What a helical Hpt domain asks of an antibody: a design run, trial by trial

Our target today is the Hpt domain-containing protein from Phycisphaerales, and our binder is an antibody Fv, numbered sequentially along each chain.

The target sequence: MSACAIVRGQRGERAMSKQNVNGEPIHSLFADDPEMHELISYFVQELPDRARTVAELWRERNLEDLQRMAHQLKGACGGYGFTPVGVAAERLEDSLKSEADIDAIGEQVTQLIDLCRRVAA

The starting heavy and light chains: VH: EVQLVESGGGLVQPGGSLRLSCAASGFTVSYYAMHWVRQAPGKGLEWVGALENSGDTDYNSNLKSRFTISRDTSKNTVYLQMNSLRAEDTAVYYCARSPGMEGYGYFEYWGQGTLVTVSS VL: DIQMTQSPSSLSASVGDRVTITCRASESISSYLSWYQQKPGKAPKLLIYNANKLQSGVPSRFSGSGSGTDFTLTISSLQPEDFATYYCKQDIFVASTFGQGTKVEIK

A model of the two together, with the target as the first chain:
Amino acid sequence: MSACAIVRGQRGERAMSKQNVNGEPIHSLFADDPEMHELISYFVQELPDRARTVAELWRERNLEDLQRMAHQLKGACGGYGFTPVGVAAERLEDSLKSEADIDAIGEQVTQLIDLCRRVAA
Amino acid sequence: EVQLVESGGGLVQPGGSLRLSCAASGFTVSYYAMHWVRQAPGKGLEWVGALENSGDTDYNSNLKSRFTISRDTSKNTVYLQMNSLRAEDTAVYYCARSPGMEGYGYFEYWGQGTLVTVSS
Amino acid sequence: DIQMTQSPSSLSASVGDRVTITCRASESISSYLSWYQQKPGKAPKLLIYNANKLQSGVPSRFSGSGSGTDFTLTISSLQPEDFATYYCKQDIFVASTFGQGTKVEIK
């Protein structure tokens, strides 16, 4: 399966920052593997609760647990074939490990949550 | 139908080693996170560790150095290698499957358990 | 590590009674909590996942509620087959933690 790689964009840096309000669905790279069907369905159903948990941990500034959750999401998204979500989770984990600027972490949390909401079976 | 069957339990002396097996059917074991949970006689449930689809492992911090979880995909089987066994390791050992590739979440399937007795 | 504390440790009730068991986490686990039933000599059986979702095949007299740190398992009308020990488990991280269990005895 090809994830929808084309964001209807504008030229240059505006295309990089622009996204649809609802965003295009993100589908698994493994959607054609029959043994992955149940697992992908489970992950898609679970992910909104995980996104809510990420938001809660950030709101509480519980950075230690946020880092653990980002690490777990990075691994999970790789296995389920949702590469864009995994990349966002990795970026967040790396920023938390390096104690990056709090504004950058907040932006990465928002990006991760938005991507989690676009995941589809 | 998903089934998990543990084997390899028995009587072992303190300081000994034992390898437990969890034979899985109805699913491919390497796709899911697999767990070991133990229960000492008359006691509650204690998580031992997990092996994720990725091959990553995690262990109860009190058991970490003595126990290893592995799998053999060709046999669709997960193992618990227990070394330097102590009397307090006496328990029924269960394998369990959580619903995803990663190890967090509820344990939807359990085996029947296998008893390990550590006694001189 | 996240500690899970169940209350009570045991209780006795009659057939038809409403039974309530509580579970408290030492820190917020959102809604990541599951409940298990274990009968003597048997493996645990999943009843409730994600705090309030009923597992397939589990009778509707079982329900779960709560979020954050405080969770409740309710059996609305206790049946003879509900004599068992009940465990909660936090599901937010791989390193799982069980409550110590609640033994339910039928009078």
């Amino acid at each position: 399966m090809s994830a929808c790689a084309i964001v209807r964009g504008q030229r240059g840096e505006r295309a990089m920052s622009k996204q649809n309000v609802n965003g295009e669905p993100i589908h698994s790279l493994f959607a054609d593997d029959p043994e992955m069907h149940e697992l992908i369905s489970y992950f898609v159903q679970e992910l909104p609760d995980r996104a809510r948990t990420v938001a809660e941990l950030w709101r509480e500034r519980n950075l230690e647990d946020l880092q653990r959750m980002a690490h777990q999401l990075k691994g999970a998204c790789g296995g389920y074939g949702f590469t864009p979500v995994g990349v966002a989770a990795e970026r967040l984990e790396d920023s938390l490990k390096s104690e990056a600027d709090i504004d950058a972490i907040g932006e990465q949390v928002t990006q991760l949550i938005d991507l989690c909401r676009r995941v589809a079976a | 139908e998903v089934q998990l069957v543990e084997s390899g339990g028995g009587l072992v002396q303190p300081g000994g080693s034992l390898r437990l097996s969890c034979a899985a059917s109805g699913f491919t074991v390497s796709y899911y996170a697999m767990h070991w949970v133990r229960q000492a006689p008359g006691k509650g449930l204690e998580w031992v560790g997990a092996l994720e689809n990725s091959g990553d492992t995690d262990y109860n911090s009190n058991l970490k150095s003595r126990f290893t979880i592995s799998r053999d995909t060709s046999k669709n089987t997960v193992y618990l290698q227990m070394n330097s066994l102590r009397a307090e390791d006496t328990a029924v050992y269960y394998c369990a499957r959580s619903p995803g590739m990663e190890g967090y979440g509820y344990f939807e399937y359990w085996g029947q358990g296998t008893l390990v007795t550590v006694s001189s | 590590d996240i500690q899970m504390t169940q209350s009570p440790s045991s209780l006795s009730a009659s057939v038809g009674d409403r039974v309530t068991i509580t579970c408290r986490a030492s820190e917020s686990i959102s809604s990541y909590l599951s409940w298990y039933q274990q009968k003597p000599g048997k493996a645990p059986k999943l009843l409730i996942y994600n705090a309030n979702k009923l597992q397939s095949g589990v009778p509707s007299r079982f329900s779960g509620s709560g979020s954050g740190t405080d969770f409740t398992l309710t059996i609305s009308s206790l049946q003879p087959e509900d004599f068992a020990t009940y465990y909660c488990k936090q599901d937010i991280f791989v390193a799982s933690t069980f409550g110590q269990g609640t033994k339910v005895e039928i009078k």

Every structure and every verdict on binding here is computed, resting on a score of the modelled interface, and none of it has been measured.

Trial one makes two mutations in CDR-H2 of the heavy chain: Glu52 to Asp and Asn53 to Phe. In the starting model, neither old residue has a steady contact with the target. With both changes in place, the modelled interface improves, and this pair becomes the incumbent. Asp52 still touches nothing steadily, while Phe53 now rests against the target's Gly79. A plausible reason is that the large aromatic ring adds nonpolar contact there, though the two mutations were not separated.

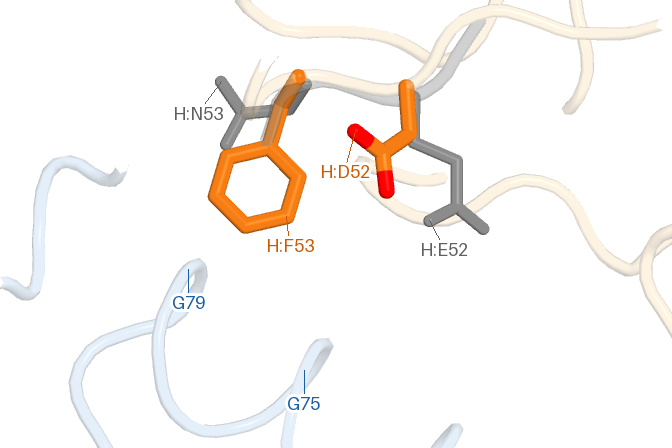
Heavy-chain Asn53 to Phe and Glu52 to Asp, with the old side chains in gray, the new ones in orange and the target's Gly75 and Gly79 in blue. Dashes in these pictures mark polar contacts in a single prediction; the text follows the consensus of the predictions, so the two can differ.

Trial two takes four mutations together: heavy-chain Val29 to Ile, Phe53 back to Asn and Met101 to Leu, plus light-chain Ile92 to Leu. Val29 has no steady contact, and Phe53 sits on target Gly79. Met101, in CDR-H3, touches target Met36, Leu39, Gly79 and Tyr80, and its backbone hydrogen-bonds to Tyr80. Ile92 touches target Met69, with backbone hydrogen bonds to Arg50 and Gln72. Computed binding stays level, so the incumbent stands. Asn53 scarcely reaches Gly79, and Leu101 gives up Met36 and Leu39, while Leu92 keeps everything. The lost contacts alone would suggest a decline, so they don't explain the result.

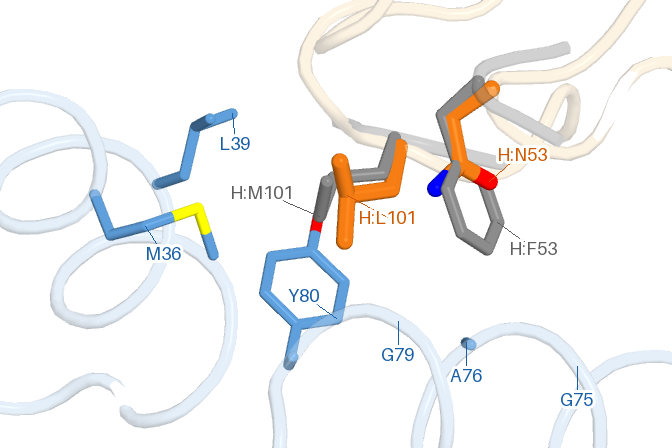
Heavy-chain Met101 to Leu and Phe53 to Asn, near target Met36, Leu39, Gly75, Ala76, Gly79 and Tyr80.

In trial three, the heavy chain takes Ser54 to Ile and Tyr104 to Leu, and the light chain takes Ser30 to Tyr and Phe93 to Glu. Ser54 is idle. Tyr104 lies against target Arg50 and Gln72, Ser30 hydrogen-bonds to Thr53, and Phe93 covers Asp65, Arg68 and Met69. Predicted binding is weaker, and the incumbent remains. Tyr30 does gain contacts with Thr53 and Leu57 and a hydrogen bond to Asp65, but Leu104 makes only faint contact and Glu93 none that holds. Losing two aromatic contacts probably costs more than Tyr30 brings in.

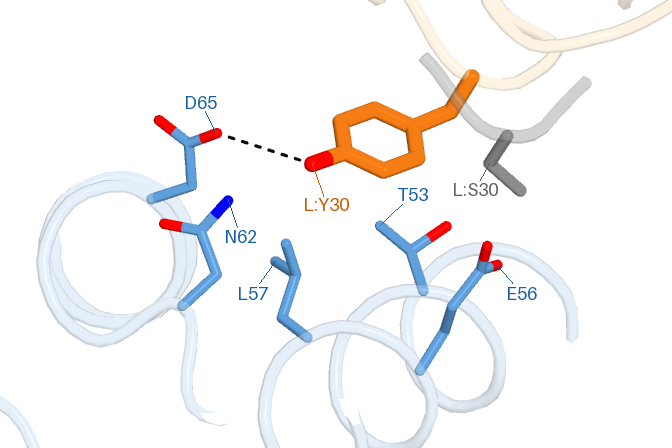
Light-chain Ser30 to Tyr, with target Thr53, Glu56, Leu57, Asn62 and Asp65.

Trial four pairs heavy-chain Phe53 to Leu with light-chain Phe93 to Thr. The first phenylalanine touches target Gly79; the second touches Asp65, Arg68 and Met69. Computed binding goes down sharply, and the pair is dropped. The model can't place this variant reliably, so its new contacts can't be read. Both mutations remove an aromatic ring, which may be the trouble, but we can't say which one matters more.

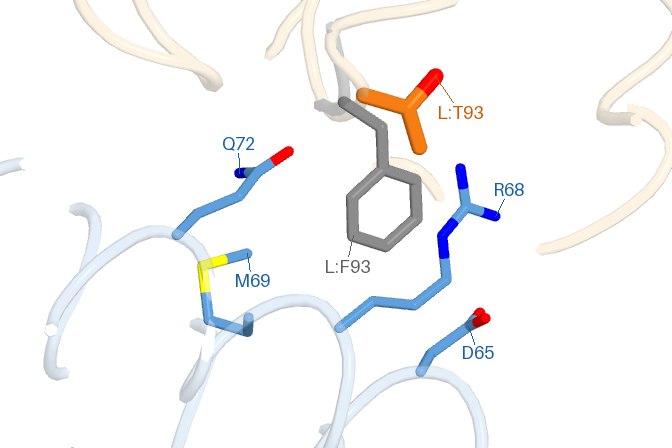
Light-chain Phe93 to Thr, laid onto the earlier design's pose, with target Asp65, Arg68, Met69 and Gln72.

Trial five is a single mutation: light-chain Tyr32 to Phe, in CDR-L1. The tyrosine touches target Asp49, Arg50 and Thr53, and hydrogen-bonds to the backbone of Asp49 and Arg50. Take away its hydroxyl, and the modelled interface improves; Phe32 joins the incumbent. The ring keeps all three contacts and the hydrogen bonds vanish. Perhaps those bonds never repaid the cost of burying a polar group.

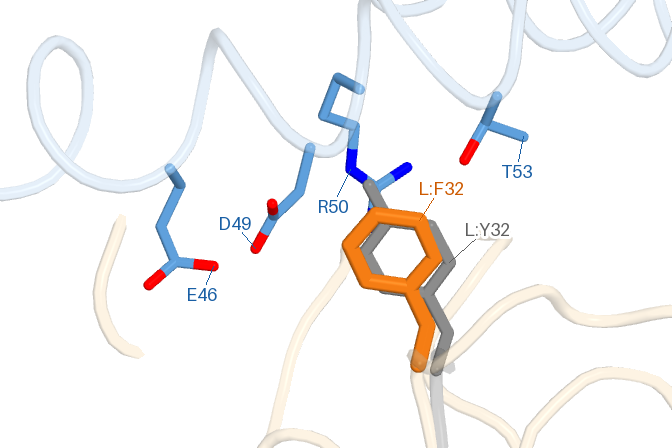
Light-chain Tyr32 to Phe, with target Glu46, Asp49, Arg50 and Thr53.

Trial six changes four heavy-chain residues: Thr28 to Ile, Tyr31 to Leu, Arg97 to Ile and Gly100 to Ser. Thr28 hydrogen-bonds to target Glu35. Tyr31 hydrogen-bonds to Asp33 and covers Glu35, Met36 and Leu39. Arg97 is only loosely near Glu38, and Gly100 grazes Leu39, Tyr42 and Tyr80. Predicted binding is weaker, and the incumbent holds. Ile28 touches Glu35 without the hydrogen bond, Leu31 keeps only Leu39, Ile97 touches nothing steadily, and Ser100 meets Tyr42. The likeliest cost is polar partners lost beside acidic residues.

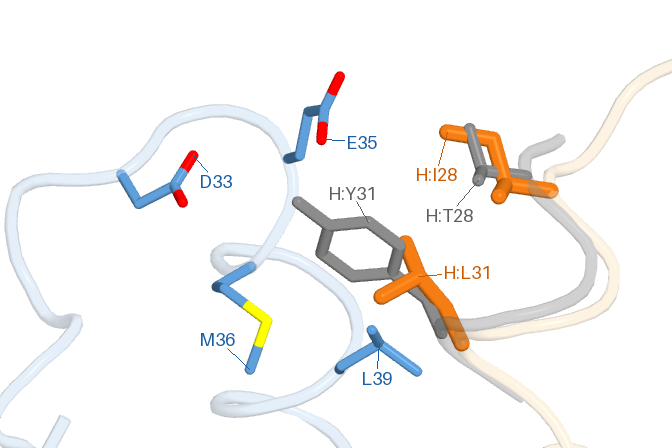
Heavy-chain Tyr31 to Leu and Thr28 to Ile, with target Asp33, Glu35, Met36 and Leu39.

For trial seven, we stay in CDR-H3, with Glu102 to Tyr and Tyr106 to Lys. Glu102 touches target Gly75 and Tyr80 and hydrogen-bonds to Gly75's backbone; Tyr106 lies against Tyr42. Computed binding drops steeply, so neither mutation is kept. Tyr102 moves its contact to Gln72, and Lys106 finds no steady partner. A charged, flexible lysine is probably a poor stand-in for an aromatic ring beside Tyr42, though Tyr102 may share the blame.

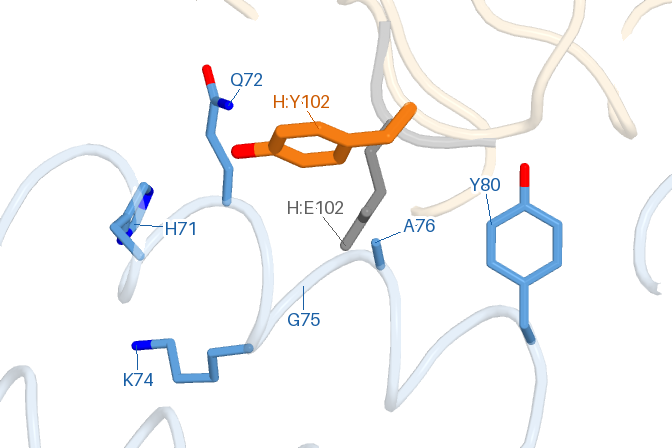
Heavy-chain Glu102 to Tyr, with target His71, Gln72, Lys74, Gly75, Ala76 and Tyr80.

Trial eight tests heavy-chain Met101 to Val by itself. The methionine touches target Met36, Leu39, Gly79 and Tyr80, with a backbone hydrogen bond to Tyr80. There is no real change in predicted binding, and the incumbent stays as it is. Val101 loses Met36 but keeps the other contacts and the backbone bond. A smaller nonpolar side chain seems to be enough here.

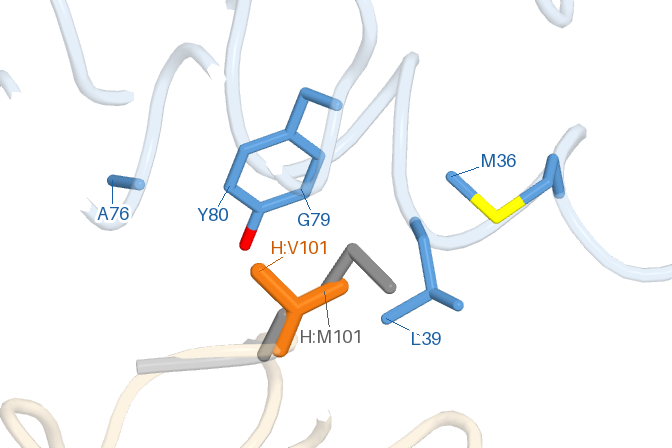
Heavy-chain Met101 to Val, with target Met36, Leu39, Ala76, Gly79 and Tyr80.

Trial nine combines heavy-chain Tyr106 to Lys with light-chain Ile92 to Val. Tyr106 lies on target Tyr42; Ile92 touches Met69 and makes backbone hydrogen bonds to Arg50 and Gln72. The modelled interface deteriorates badly, and the incumbent is unchanged. Lys106 again has no steady contact. Val92 keeps the backbone bonds but loses Met69, as might be expected of a shorter side chain. Both losses are nonpolar contacts, and either could contribute.

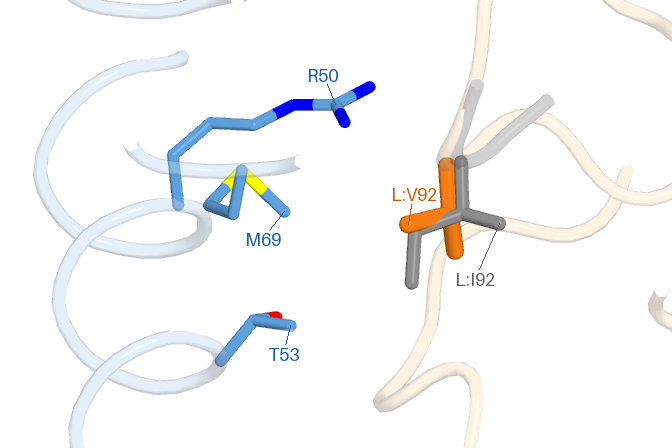
Light-chain Ile92 to Val, with target Arg50, Thr53 and Met69.

Trial ten brings four heavy-chain mutations: Val29 to Ile, Asp58 to Glu, Ser98 to Thr and Glu102 to Met. The first three old residues have no steady contact. Glu102 touches target Gly75 and Tyr80 and hydrogen-bonds to Gly75's backbone. Predicted binding is stronger, and all four mutations enter the incumbent. Ile29, Glu58 and Thr98 remain without steady contacts, while Met102 covers Gly75 and Ala76. An uncharged, nonpolar side chain may suit that small, nonpolar patch better, but the set was never split.

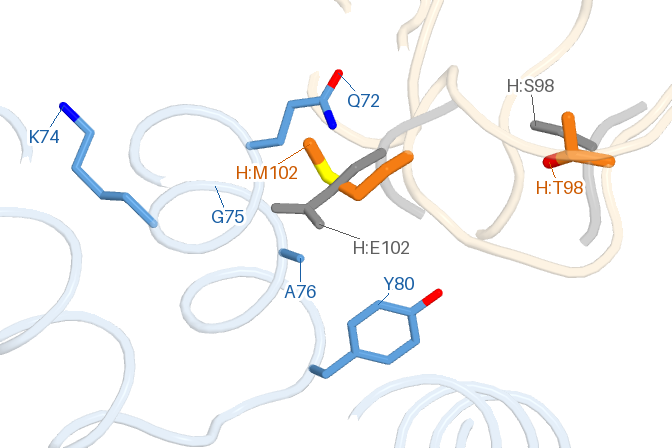
Heavy-chain Glu102 to Met and Ser98 to Thr, with target Gln72, Lys74, Gly75, Ala76 and Tyr80.

Trial eleven puts Tyr31 to Thr and Gly100 to Arg into the heavy chain. Tyr31 hydrogen-bonds to target Asp33 and covers Glu35, Met36 and Leu39; Gly100 only grazes Leu39, Tyr42 and Tyr80. Computed binding falls a long way, and the incumbent survives. Thr31 has no steady contact. Arg100 touches Leu39 and makes a backbone hydrogen bond to Tyr80, yet nearby Tyr32, Pro99 and Met101 each lose a contact. Threonine is probably too small to replace the tyrosine.

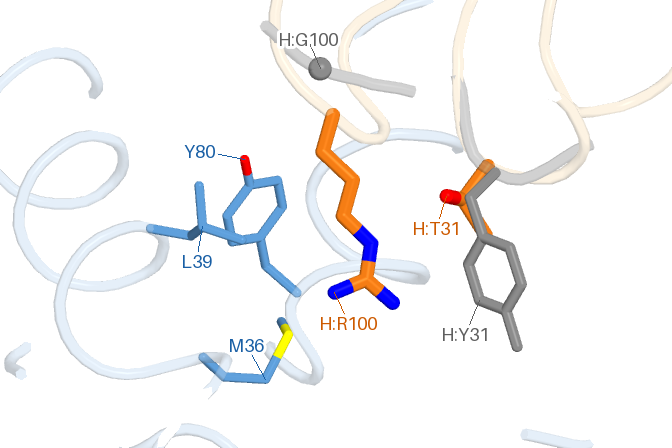
Heavy-chain Tyr31 to Thr and Gly100 to Arg, the old binder laid onto the new pose, with target Met36, Leu39 and Tyr80.

Trial twelve isolates position 100 of the heavy chain: Gly100 to Pro. The glycine has only slight contact with target Leu39, Tyr42 and Tyr80. Much weaker binding is predicted, and glycine stays. Pro100 actually touches all three residues more firmly, but Tyr31 loses its hydrogen bond to Asp33, and Met101 lets go of Met36 and Gly79. Proline is rigid where glycine is flexible, so the loop may no longer settle as it did.

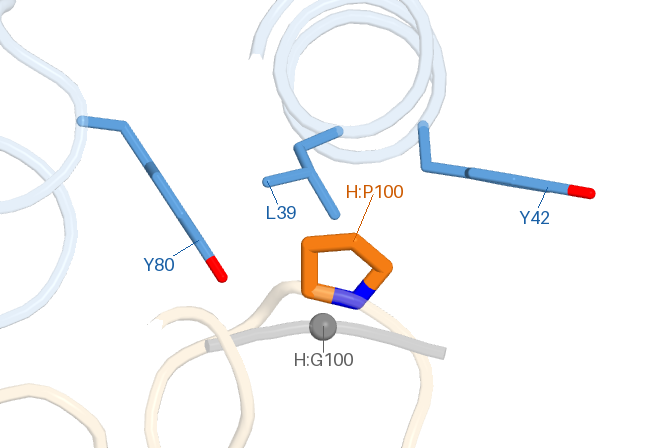
Heavy-chain Gly100 to Pro, with target Leu39, Tyr42 and Tyr80.

Trial thirteen spreads over both chains: heavy-chain Thr28 to His, Phe53 to Glu and Gly100 to Tyr, with light-chain Phe32 to Lys. Thr28 hydrogen-bonds to target Glu35, Phe53 touches Gly79, Gly100 makes its slight contacts, and Phe32 covers Glu46, Asp49 and Arg50. The modelled interface gets far worse, and the incumbent stands. His28 and Glu53 hold nothing steadily. Tyr100 gains many contacts, and Lys32 forms salt bridges with Glu46 and Asp49, but lies near the like-charged Arg50. The whole pose shifts, so no single cause can be picked out.

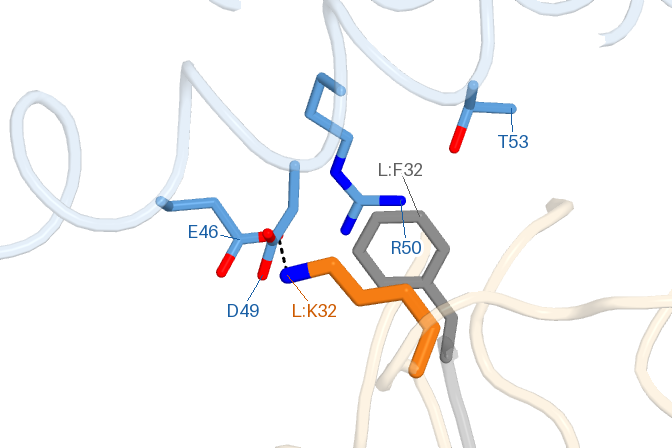
Light-chain Phe32 to Lys, with target Glu46, Asp49, Arg50 and Thr53.

Trial fourteen is heavy-chain Phe53 to Met with Pro99 to Ile. Phe53 touches target Gly79, and Pro99 touches Tyr42. Predicted binding goes down, and both old residues stay. Met53 has no steady contact; Ile99 still meets Tyr42, but Tyr106 no longer does. The missing aromatic contacts are a likely part of the cost.

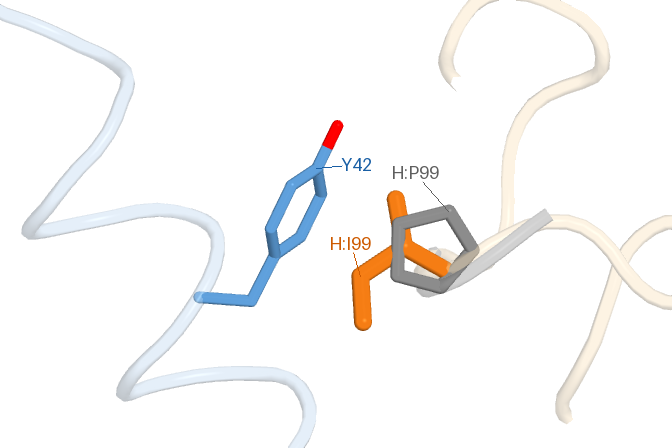
Heavy-chain Pro99 to Ile, with target Tyr42.

Trial fifteen adds a hydroxyl at two light-chain positions: Phe32 to Tyr and Phe93 to Tyr. Phe32 covers target Glu46, Asp49 and Arg50; Phe93 covers Asp65, Arg68 and Gln72. Computed binding is far weaker, and the two phenylalanines are retained. Tyr32 regains hydrogen bonds to the backbone of Asp49 and Arg50 but loses Glu46, and Tyr93 trades Asp65 for Met69. As before at position 32, the extra polarity may cost more than it returns.

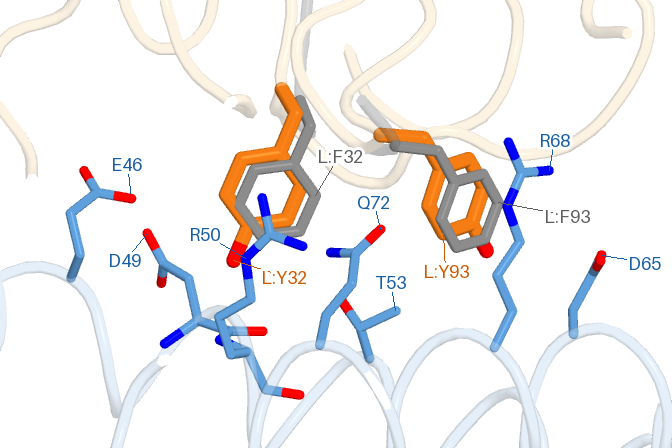
Light-chain Phe32 to Tyr and Phe93 to Tyr, with target Glu46, Asp49, Arg50, Thr53, Asp65, Arg68 and Gln72.

Trial sixteen has heavy-chain Thr28 to Val, Pro99 to Asp and Tyr106 to Ala, with light-chain Glu27 to Phe. Thr28 hydrogen-bonds to target Glu35, Pro99 and Tyr106 both lie on Tyr42, and Glu27 sits near the like-charged Asp65. The modelled interface deteriorates heavily; nothing is carried forward. Asp99 touches and hydrogen-bonds to Tyr42, and Phe27 covers Asp65, but Val28 and Ala106 have no steady contact. Those gains evidently don't make up for the rest, perhaps because alanine leaves Tyr42 without its aromatic neighbour.

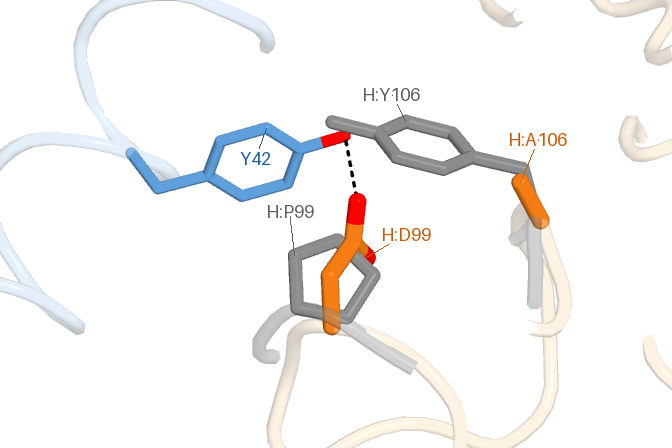
Heavy-chain Pro99 to Asp and Tyr106 to Ala, with target Tyr42.

Trial seventeen mutates heavy-chain Tyr31 to Arg, Tyr32 to Phe and Gly100 to Thr, and light-chain Phe93 to Leu. Tyr31 hydrogen-bonds to target Asp33 and covers Glu35, Met36 and Leu39. Tyr32 touches Leu39, Gly100 has its slight contacts, and Phe93 covers Asp65, Arg68 and Gln72. Predicted binding is much weaker, and the incumbent is kept. No reliable placement comes out of the model, so the contacts offer no explanation.

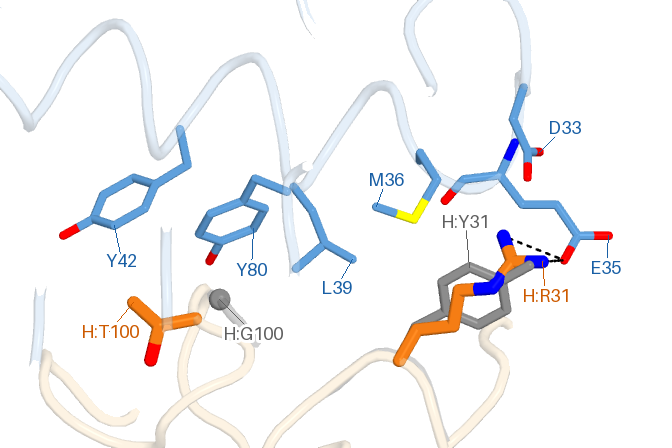
Heavy-chain Tyr31 to Arg and Gly100 to Thr, with target Asp33, Glu35, Met36, Leu39, Tyr42 and Tyr80.

That leaves the incumbent from trial ten as the best design overall, with a far stronger computed interface than the starting antibody.

The final heavy and light chains: VH: EVQLVESGGGLVQPGGSLRLSCAASGFTISYYAMHWVRQAPGKGLEWVGALDFSGDTEYNSNLKSRFTISRDTSKNTVYLQMNSLRAEDTAVYYCARTPGMMGYGYFEYWGQGTLVTVSS VL: DIQMTQSPSSLSASVGDRVTITCRASESISSFLSWYQQKPGKAPKLLIYNANKLQSGVPSRFSGSGSGTDFTLTISSLQPEDFATYYCKQDIFVASTFGQGTKVEIK

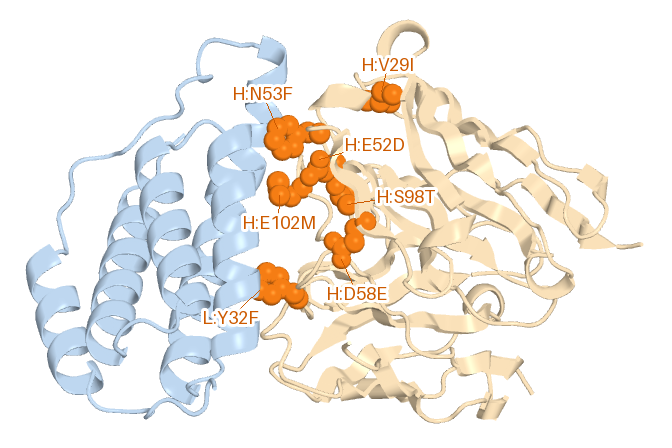
The whole final complex, target in pale blue and binder in pale orange, with the side chains that differ from the start as orange spheres.

So what does this target want from a binder? The predictions favor aromatic and nonpolar side chains over its helices, with a few polar contacts at the edge. The clearest lessons come from single mutations. Light-chain position 32 prefers Phe to Tyr, heavy-chain position 100 prefers Gly to Pro, and heavy-chain position 101 accepts Val as readily as Met.

The rest comes from combined mutations, so hold it more loosely. On the heavy chain, keep Tyr31 for Asp33, Met36 and Leu39, Thr28 for Glu35, and Tyr106 against Tyr42. Phe53 and Met102 both arrived in sets that improved the prediction, though a set returning position 53 to Asn came out level. On the light chain, keep Phe93 over Asp65 and Arg68: Glu, Thr, Tyr and Leu there all belonged to weaker sets.

What to avoid, as far as these predictions go, is Lys or Ala at heavy-chain 106, any of the tested replacements for Gly100, and added polarity at light-chain 32. And be wary of counting contacts: several variants gained some and were still predicted to bind less well.